How does an antibody hold a site where greasy helix side chains lie among polar and charged groups of both signs? That is the problem posed by this lysozyme inhibitor LprI N-terminal domain-containing protein from Alcaligenaceae. Every structure here, and every gain, loss or tie, is a computational estimate rather than a measurement.

Target: MTPRHRAILAPCLLLLAACGGEDPAPRQARSIADLERQGELPVLDRSEDLGGPDADGNGVRDDIDAWIARQGGAPARQDALRQLARSFRDALLARGDSVAAQEAAWRTTRGVSCVMARSGSSTEGADAVADMRKMSANTQARVLAYLDYSAALDGAILSLPAGDGCDE

Starting antibody Fv: VH: QVQLVQSGAEVKKPGASVKVSCKASGYTFTSYNINWVRQAPRQGLEWMGMIDPNSGNTRYAQKFKDRVTMTRDTSTSTVYMELSSLRSEDTAVYYCARLEFIDFTLALAYWGQGTLVTVSS VL: DIVMTQTPLSLSVTPGQPASISCRSSESLLSFFGENLLYWYLHKPGQPPQLLIYLASDRFSGVPDRFSGSGSGTDFTLKISRVEAEDVGVYYCMQGVKLPYTFGGGTKVEIK

Structure prediction before any mutation:
């Protein structure tokens, strides 16, 4: 008959992942306004336009493009950051359109992979992705658009990117 | 200082409609979305939807989409929730709650006092 | 919809003793922002619900430090280090990662 077994979530092996008994209140929550005052972020667009200003038509909100320029580094990395920024903007503009949302989700998966591949370390890449997420959804309207986007993805299956995910 | 004051309790028959009001004060009315959450007897809290009082745009939970209508009147700083085709299962306390943007997230931080709606034959 | 499961359904606690409430979600609550969008509310008798904890572990303004939240992904805990009489009520967890927002079934805390 069928041998079932080995379907093991042998994850219990690392009981220690549960060190959540650590401190319950490490809150270095920093508002966007604090980060702007400290010069860690540019002054971000707060208009009701979900996509925000894009004066040069490159698909990247102008304030985020300014942040990317401040990062410096190799042109390939700056291109990766712009690719990711476009995918986050696509997600906001998709909102509840399930076809557009799935397309934006695929581009986001690729954009994250590309940033990771073009960053000098996994920490540097992950930090850039996290900062981009905060800047992209920096208003109540933008966060709500992301909730619509997330709902439109319910049940969707996303493919892993082939290669490094970079466009070009 | 932030206050959400709701209309009084209502008794309705099955098949009727109810319209609950939530009057806001102490802040700029159009700057914050208002949510509606209900609690039936011996049950938990259930989110029904929200309205953006600036645009009038709404988002409804699928369960209520065909029976709920949320509106607002900016001249009186008041939002309304209307629930139609009432059933006994709609007996609940209905709350309005203001959506806050805190630390890159949204939270239901300030709530109205609640409105009991009783549906009985 | 994301299902939120709370345990226990009720607690009877001697004043000054600790209490612990568990909340489990059917999906990860880790948001696009890398934060766990898990909230704790207290619904005291005769009052509207009040926000205690947001982002799984951050206390809302005015909430006493005897309340603490922890957890990530799908498993979360609210702890009250020393229960006081004014802590009586029903505690709810809520997820904010997907609409509709969904709540746990509640945990009633009573003084014994």
């Amino acid at each position: 008959m069928t041998p079932r077994h080995r379907a093991i979530l042998a994850p219990c092996l690392l009981l220690l992942a549960a060190c959540g008994g650590e401190d319950p209140a490490p809150r270095q929550a920093r508002s966007i306004a604090d980060l702007e005052r400290q010069g860690e972020l540019p002054v971000l667009d707060r208009s009701e336009d979900l996509g925000g200003p894009d004066a040069d038509g490159n698909g990247v909100r102008d304030d985020i493009d300014a942040w990317i320029a401040r990062q410096g580094g190799a042109p390939a990395r700056q291109d990766a950051l712009r690719q990711l920024a476009r995918s986050f903007r696509d997600a906001l503009l998709a909102r509840g359109d399930s076809v557009a949302a799935q397309e934006a989700a695929w581009r986001t998966t690729r954009g994250v992979s590309c940033v990771m591949a073009r960053s000098g370390s996994s920490t540097e890449g992950a930090d850039a992705v996290a900062d981009m997420r905060k800047m992209s959804a920096n208003t109540q309207a933008r966060v709500l658009a992301y909730l619509d986007y997330s709902a439109a993805l319910d049940g969707a299956i996303l493919s892993l990117p082939a290669g490094d995910g970079c466009d070009e | 200082q932030v206050q959400l004051v709701q209309s009084g309790a209502e008794v309705k028959k099955p098949g009727a409609s109810v319209k609950v009001s939530c009057k806001a004060s102490g802040y700029t009315f159009t700057s914050y979305n208002i949510n509606w959450v209900r609690q039936a007897p011996r049950q938990g809290l259930e989110w029904m939807g929200m309205i953006d009082p600036n645009s009038g745009n709404t988002r409804y939970a699928q369960k209520f989409k065909d029976r709920v209508t949320m509106t607002r009147d900016t001249s009186t700083s008041t939002v309304y929730m209307e629930l139609s085709s009432l059933r006994s299962e709609d007996t609940a306390v209905y709350y309005c709650a203001r959506l806050e943007f805190i630390d890159f997230t949204l939270a239901l931080a300030y709530w109205g006092q609640g409105t009991l709606v009783t549906v009985s034959s | 919809d994301i299902v939120m499961t709370q345990t226990p359904l009720s607690l009877s606690v001697t004043p000054g003793q600790p209490a612990s409430i568990s909340c489990r979600s059917s999906e990860s609550l880790l948001s696009f922002f890398g934060e766990n969008l898990l909230y704790w509310y207290l619904h005291k008798p005769g009052q509207p619900p009040q926000l205690l904890i947001y982002l799984a572990s951050d206390r809302f303004s005015g909430v006493p430090d005897r309340f603490s939240g922890s957890g990530s992904g799908t498993d979360f805990t609210l702890k009250i280090s020393r229960v006081e009489a004014e802590d009586v009520g029903v505690y709810y967890c809520m997820q904010g990662v997907k609409l509709p927002y969904t709540f746990g079934g509640g945990t009633k805390v009573e003084i014994k």

Numbering is sequential along each chain. Binder residues are marked VH or VL, and unmarked residues belong to the target. In the starting model, both chains meet the helix bearing Q140, V143, L144 and L147, while VH CDR-H3 also reaches I32. Each mutant is built on and compared with the working design, the best so far.

Problem: In CDR-H3, VH F101 touches I32, N138, T139 and V143, and VH L106 touches Q140, V143 and L144. What does VH F101H + VH L106A do?

Solution: Predicted binding is reduced, and the complex cannot be modelled reliably. Both substitutions remove nonpolar surface, a plausible cause, though their effects cannot be separated.

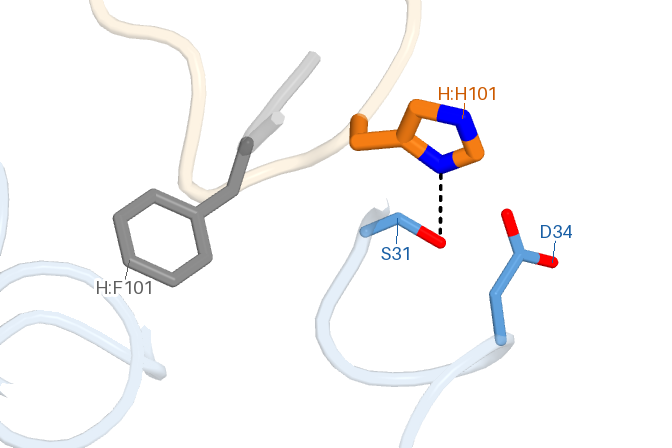
VH F101H with S31 and D34, the old binder overlaid on the new pose (old side chain gray, new orange, target residues blue). Dashes in these pictures mark polar contacts in a single prediction; a bond that most other predictions lack is treated as absent in the text.

Problem: VH R59 in CDR-H2 forms a salt bridge with D148, rests on L144 and lies near R95. In CDR-H3, VH F104 meets I32 and K134. How does VH R59K + VH F101V + VH F104R + VH L106I fare?

Solution: It underperforms in silico, with no dependable pose. Placing arginine beside nonpolar I32 and positive K134 may hurt, but any of the four substitutions could contribute.

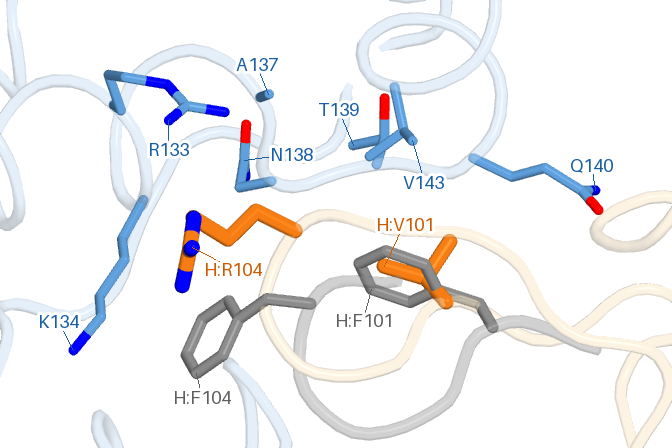
VH F101V + VH F104R among R133, K134, N138, T139 and V143.

Problem: VL S57 in CDR-L2 has no steady target contact. What follows from VL S57Y?

Solution: Predicted binding is essentially unchanged, so serine stays. The pose shifts, tyrosine reaches P24, and backbone hydrogen bonds join VH L99 to Q140 and VL G71 to D23. Added contacts evidently need not bring a net benefit.

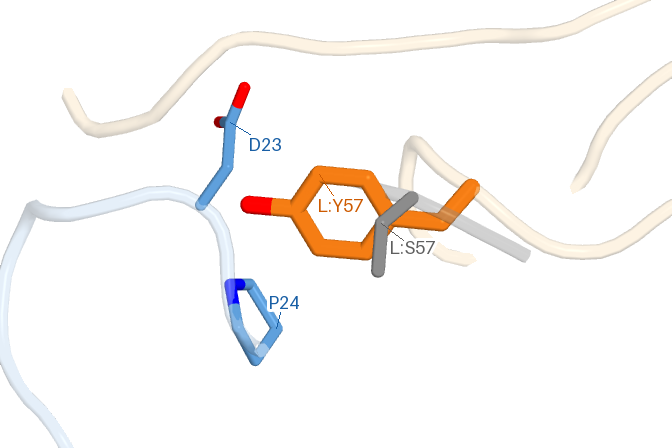
VL S57Y beside D23 and P24.

Problem: VH S31 in CDR-H1 grazes Q140, and VH L99 in CDR-H3 lies against Q140 and L144. What happens with VH S31I + VH R59N + VH L99E + VH L106R?

Solution: Predicted binding is far weaker, and the binder's placement becomes uncertain. Two charges replace leucines facing L144, and D148 loses its positive partner; both changes are probably costly.

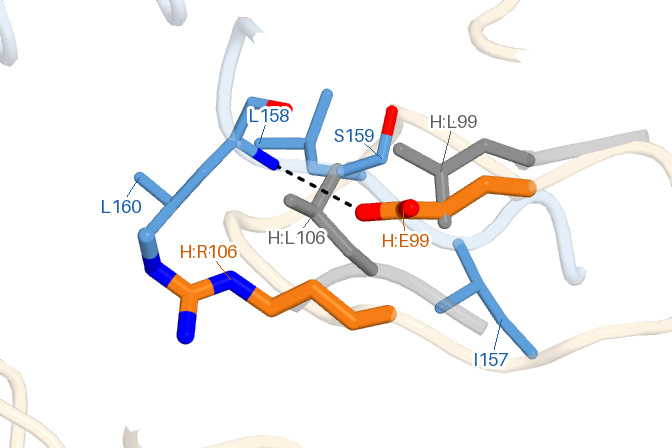
VH L99E + VH L106R with I157, L158, S159 and L160, the old binder overlaid on the new pose.

Problem: VH R59P changes only the residue contacting D148 and L144. What is its effect?

Solution: The mutant is predicted to bind worse and yields no trustworthy pose. Losing the salt bridge is a likely reason, although proline may also distort the backbone.

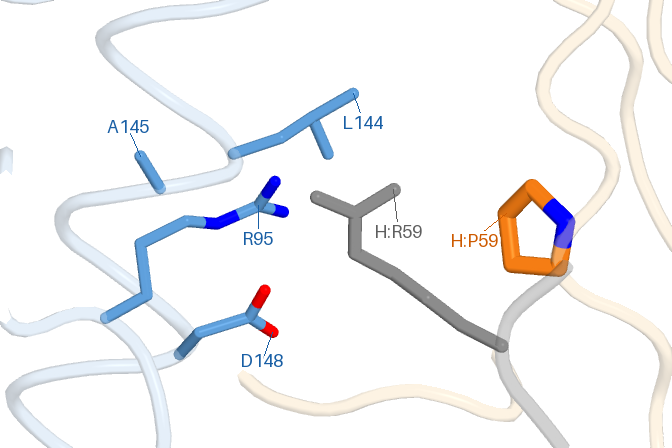
VH R59P with R95, L144, A145 and D148.

Problem: VL Y101 in CDR-L3 leans on L147. How does VL Y101R compare?

Solution: Predicted binding is weaker. No reliable structure shows the new contacts, but a charged side chain is presumably a poorer partner for leucine than an aromatic ring.

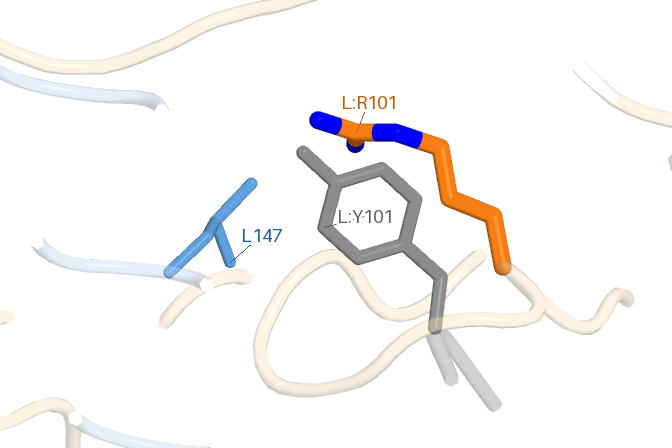
VL Y101R next to L147.

Problem: In CDR-L1, VL F32 touches F88, R133 and Y146, and VL F33 touches R133, A137 and V143. In CDR-L3, VL V97 brushes L147 and S150. What about VL F32M + VL F33L + VL V97A + VL Y101W?

Solution: It roughly ties in silico and is not kept. Methionine meets L9 and Y146, leucine retains R133, alanine remains marginal, and tryptophan covers L147. VH N54 loses its hydrogen bond to E48. These positions seem to tolerate other hydrophobic residues, at least together.

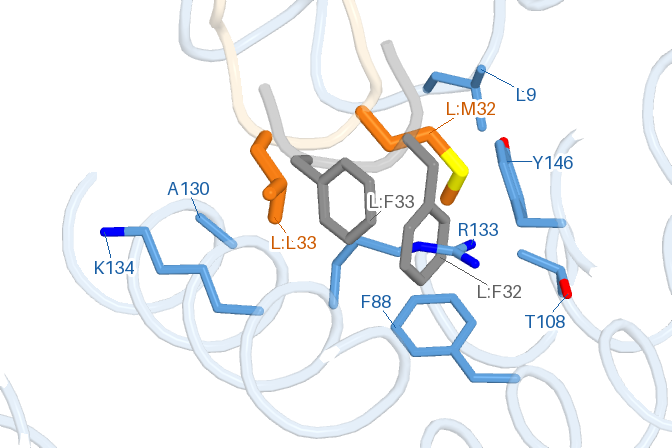
VL F32M + VL F33L with L9, F88, R133 and Y146.

Problem: What does VL V97L do at the edge of L147 and S150?

Solution: Predicted binding is about the same, and valine stays. Leucine only skims L147, suggesting a peripheral position. Elsewhere, VH L99 gains a backbone hydrogen bond to Q140 and VH R59 leaves L144.

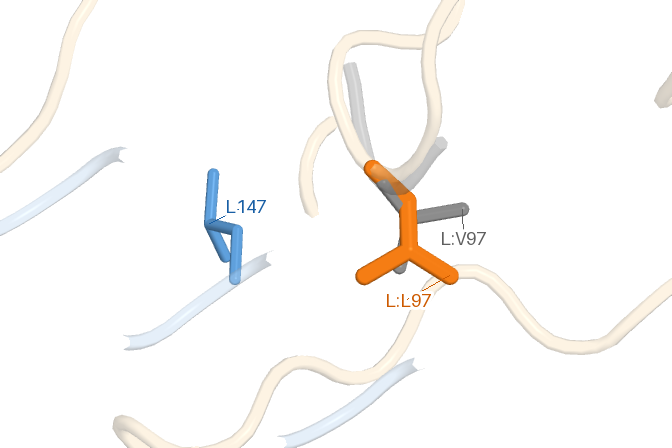
VL V97L near L147, the old binder overlaid on the new pose.

Problem: VH F101 sits against I32, N138, T139 and V143. What does VH F101L do alone?

Solution: Predicted binding is greatly improved, and this becomes the working design. In a shifted pose, leucine keeps N138 and T139, VH L99 gains the backbone hydrogen bond to Q140, and VH R59 leaves L144. The smaller side chain may let the loop seat better. The contacts alone do not explain the gain, since the same hydrogen bond appears in neutral mutants.

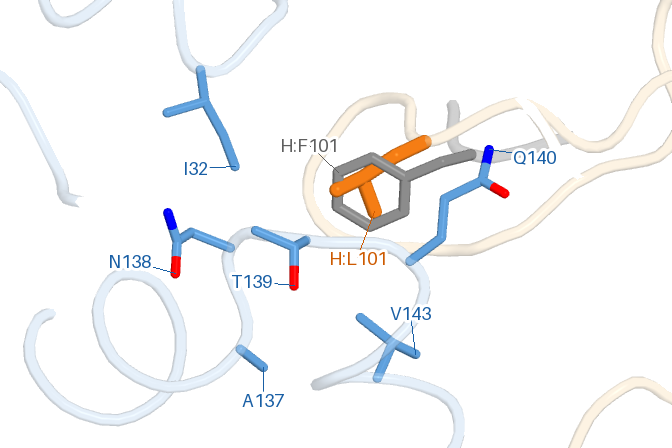
VH F101L with I32, N138, T139, Q140 and V143.

Problem: Now VH R59 pairs with D148, VH F104 touches I32, L35 and K134, VL F33 touches R133 and A137, and VL D58 in CDR-L2 grazes R27. How does VH R59H + VH F104N + VL F33D + VL D58R fare?

Solution: It is predicted to bind far worse. The pose shifts, with asparagine hydrogen-bonding to the backbone of K134 and A137, and arginine to that of Q28. Aspartate retains only R133. The new bonds probably cannot repay the loss of the D148 salt bridge and the packing against L35.

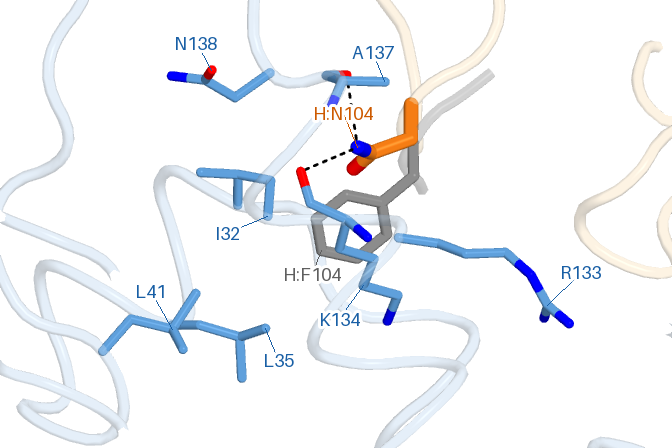
VH F104N with I32, L35, K134 and A137.

Problem: VH L101 contacts N138 and T139. VH Y32 (CDR-H1), VL G34 (CDR-L1) and VL Y54 (framework) lightly touch Q140, L15 and A29, respectively. What results from VH Y32H + VH L101N + VL G34N + VL Y54T?

Solution: Predicted binding is sharply reduced, and no pose is convincing. Making VH L101 polar is a reasonable suspect, but that substitution is not tested alone.

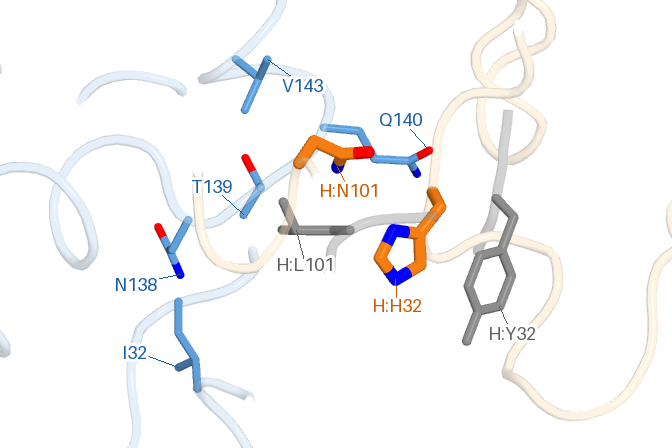
VH Y32H + VH L101N with I32, N138, T139 and Q140.

Problem: VH Y32 grazes Q140, and VL Y101 now only brushes L144 and L147. VH A109 (CDR-H3) and VL L99 (CDR-L3) have no steady contact. What does VH Y32N + VH A109L + VL L99F + VL Y101W do?

Solution: It outperforms the working design in silico, and all four substitutions carry forward. VL F99 lies against L144 and L147, while the other three gain no contacts. As the pose shifts, VH L101 reaches I32, and VL F32 trades F88 and Y146 for L14 and T108. Covering the helix leucines is a plausible reason, though no substitution is isolated.

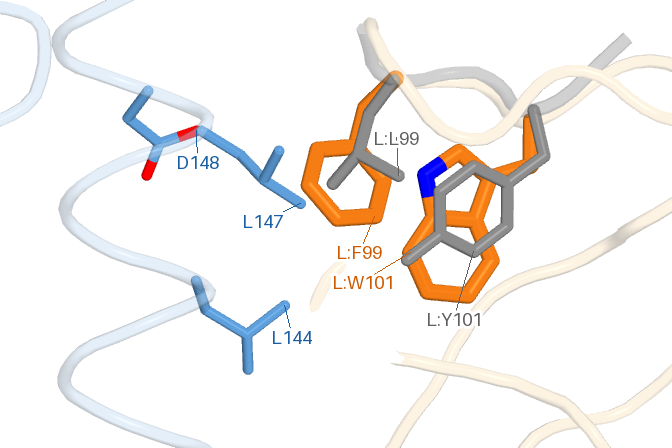
VL L99F + VL Y101W with L144, L147 and D148.

Problem: VL K98 in CDR-L3 touches A151 and forms a salt bridge with D154, as VH R59 does with D148. What is the effect of VH R59H + VL K98L?

Solution: The mutant underperforms in silico. Histidine has no steady partner, and leucine keeps only A151. Losing both salt bridges likely outweighs a new one between VL E27 and R6 in the shifted pose.

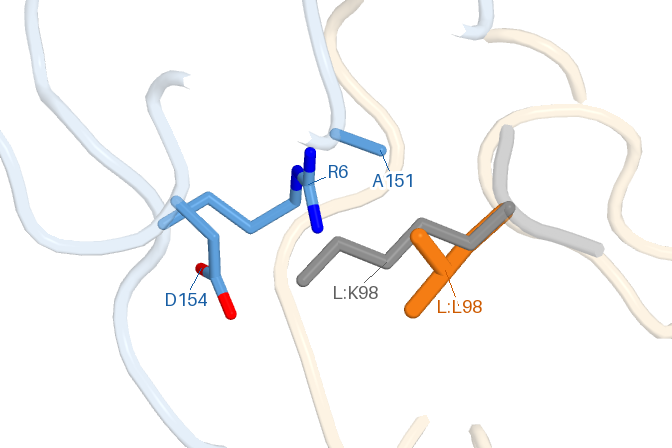
VL K98L with R6, A151 and D154.

Problem: VH N32 grazes Q140, and VH F104 contacts I32, L35, L41 and K134. VH L106 covers Q140, V143 and L144, and VL F99 covers L144 and L147. How does VH N32D + VH F104Y + VH L106F + VL F99L compare?

Solution: Predicted binding is about level, so the working design stands. The pose shifts: aspartate hydrogen-bonds to Q140, tyrosine bonds to E40 but leaves I32 and L41, phenylalanine meets V143 and L147, and leucine loses steady contact. Polar gains may offset lost packing.

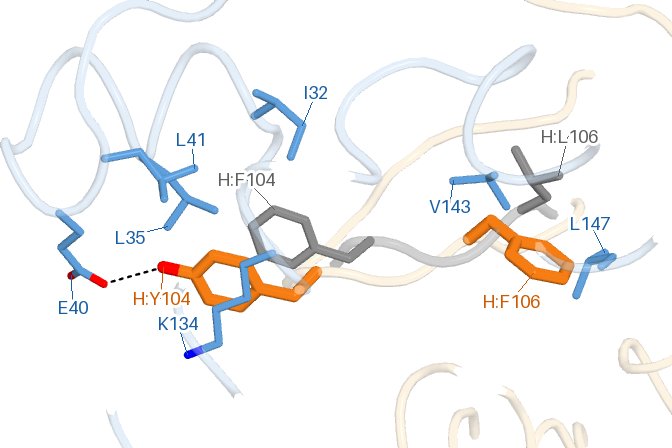
VH F104Y + VH L106F with L35, E40, K134, V143 and L147.

Problem: Neither VH D52 in CDR-H2 nor VL A56 in CDR-L2 steadily touches the target. What comes of VH D52N + VL A56V?

Solution: Predicted binding is stronger, and both substitutions are kept. Asparagine hydrogen-bonds to E48, while valine still has no steady partner. VL W101 settles on L144, and VL K98 leaves A151. Replacing a negative charge near E48 with a hydrogen-bond donor may help, although valine could contribute indirectly.

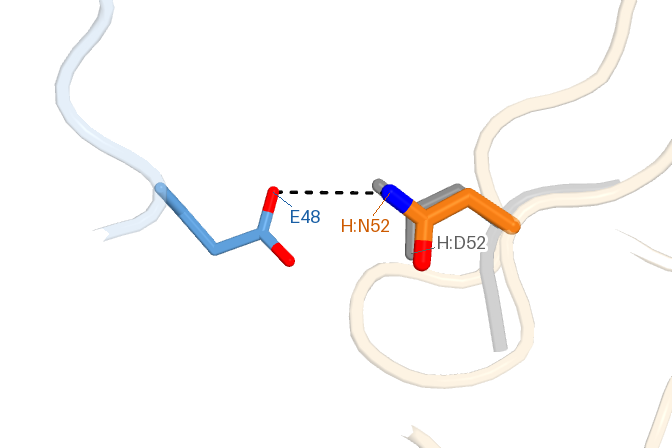
VH D52N beside E48.

The best design overall is VH Y32N + VH D52N + VH F101L + VH A109L + VL A56V + VL L99F + VL Y101W. It is predicted to bind far better than the start, with a confidently modelled interface.

Its sequence: VH: QVQLVQSGAEVKKPGASVKVSCKASGYTFTSNNINWVRQAPRQGLEWMGMINPNSGNTRYAQKFKDRVTMTRDTSTSTVYMELSSLRSEDTAVYYCARLELIDFTLALLYWGQGTLVTVSS VL: DIVMTQTPLSLSVTPGQPASISCRSSESLLSFFGENLLYWYLHKPGQPPQLLIYLVSDRFSGVPDRFSGSGSGTDFTLKISRVEAEDVGVYYCMQGVKFPWTFGGGTKVEIK

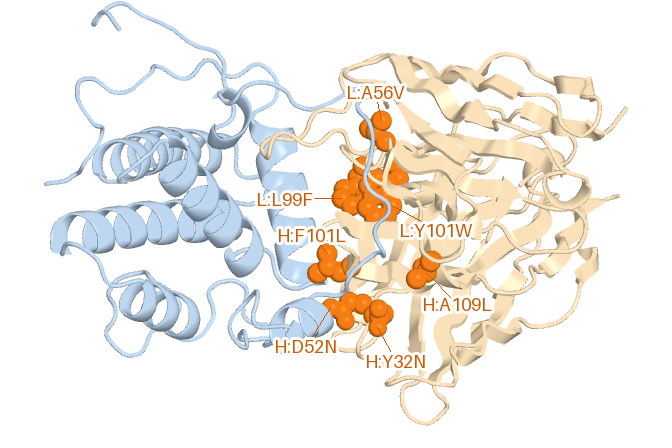
The whole final complex, with the target pale blue, the binder pale orange and side chains that differ from the start as orange spheres.

For this target, the predictions favor a hydrophobic center with matched polar partners around it. Leucine at VH 101, against I32, N138, T139 and V143, has the clearest support. VH L106 and the aromatic VL F99 and VL W101 cover the helix around L144, while VH F104 meets I32, L35 and L41. Around them, the models favor positive VH R59 and VL K98 opposite D148 and D154, neutral amides at VH 52 and VH 54 beside E48, and acidic VH D103 and VL D58 near R27.

The predictions disfavor charges facing the helix leucines, giving up the salt bridges to D148 and D154, and exchanging CDR-H3's hydrophobic side chains for small polar ones, though much of that evidence comes from combined substitutions.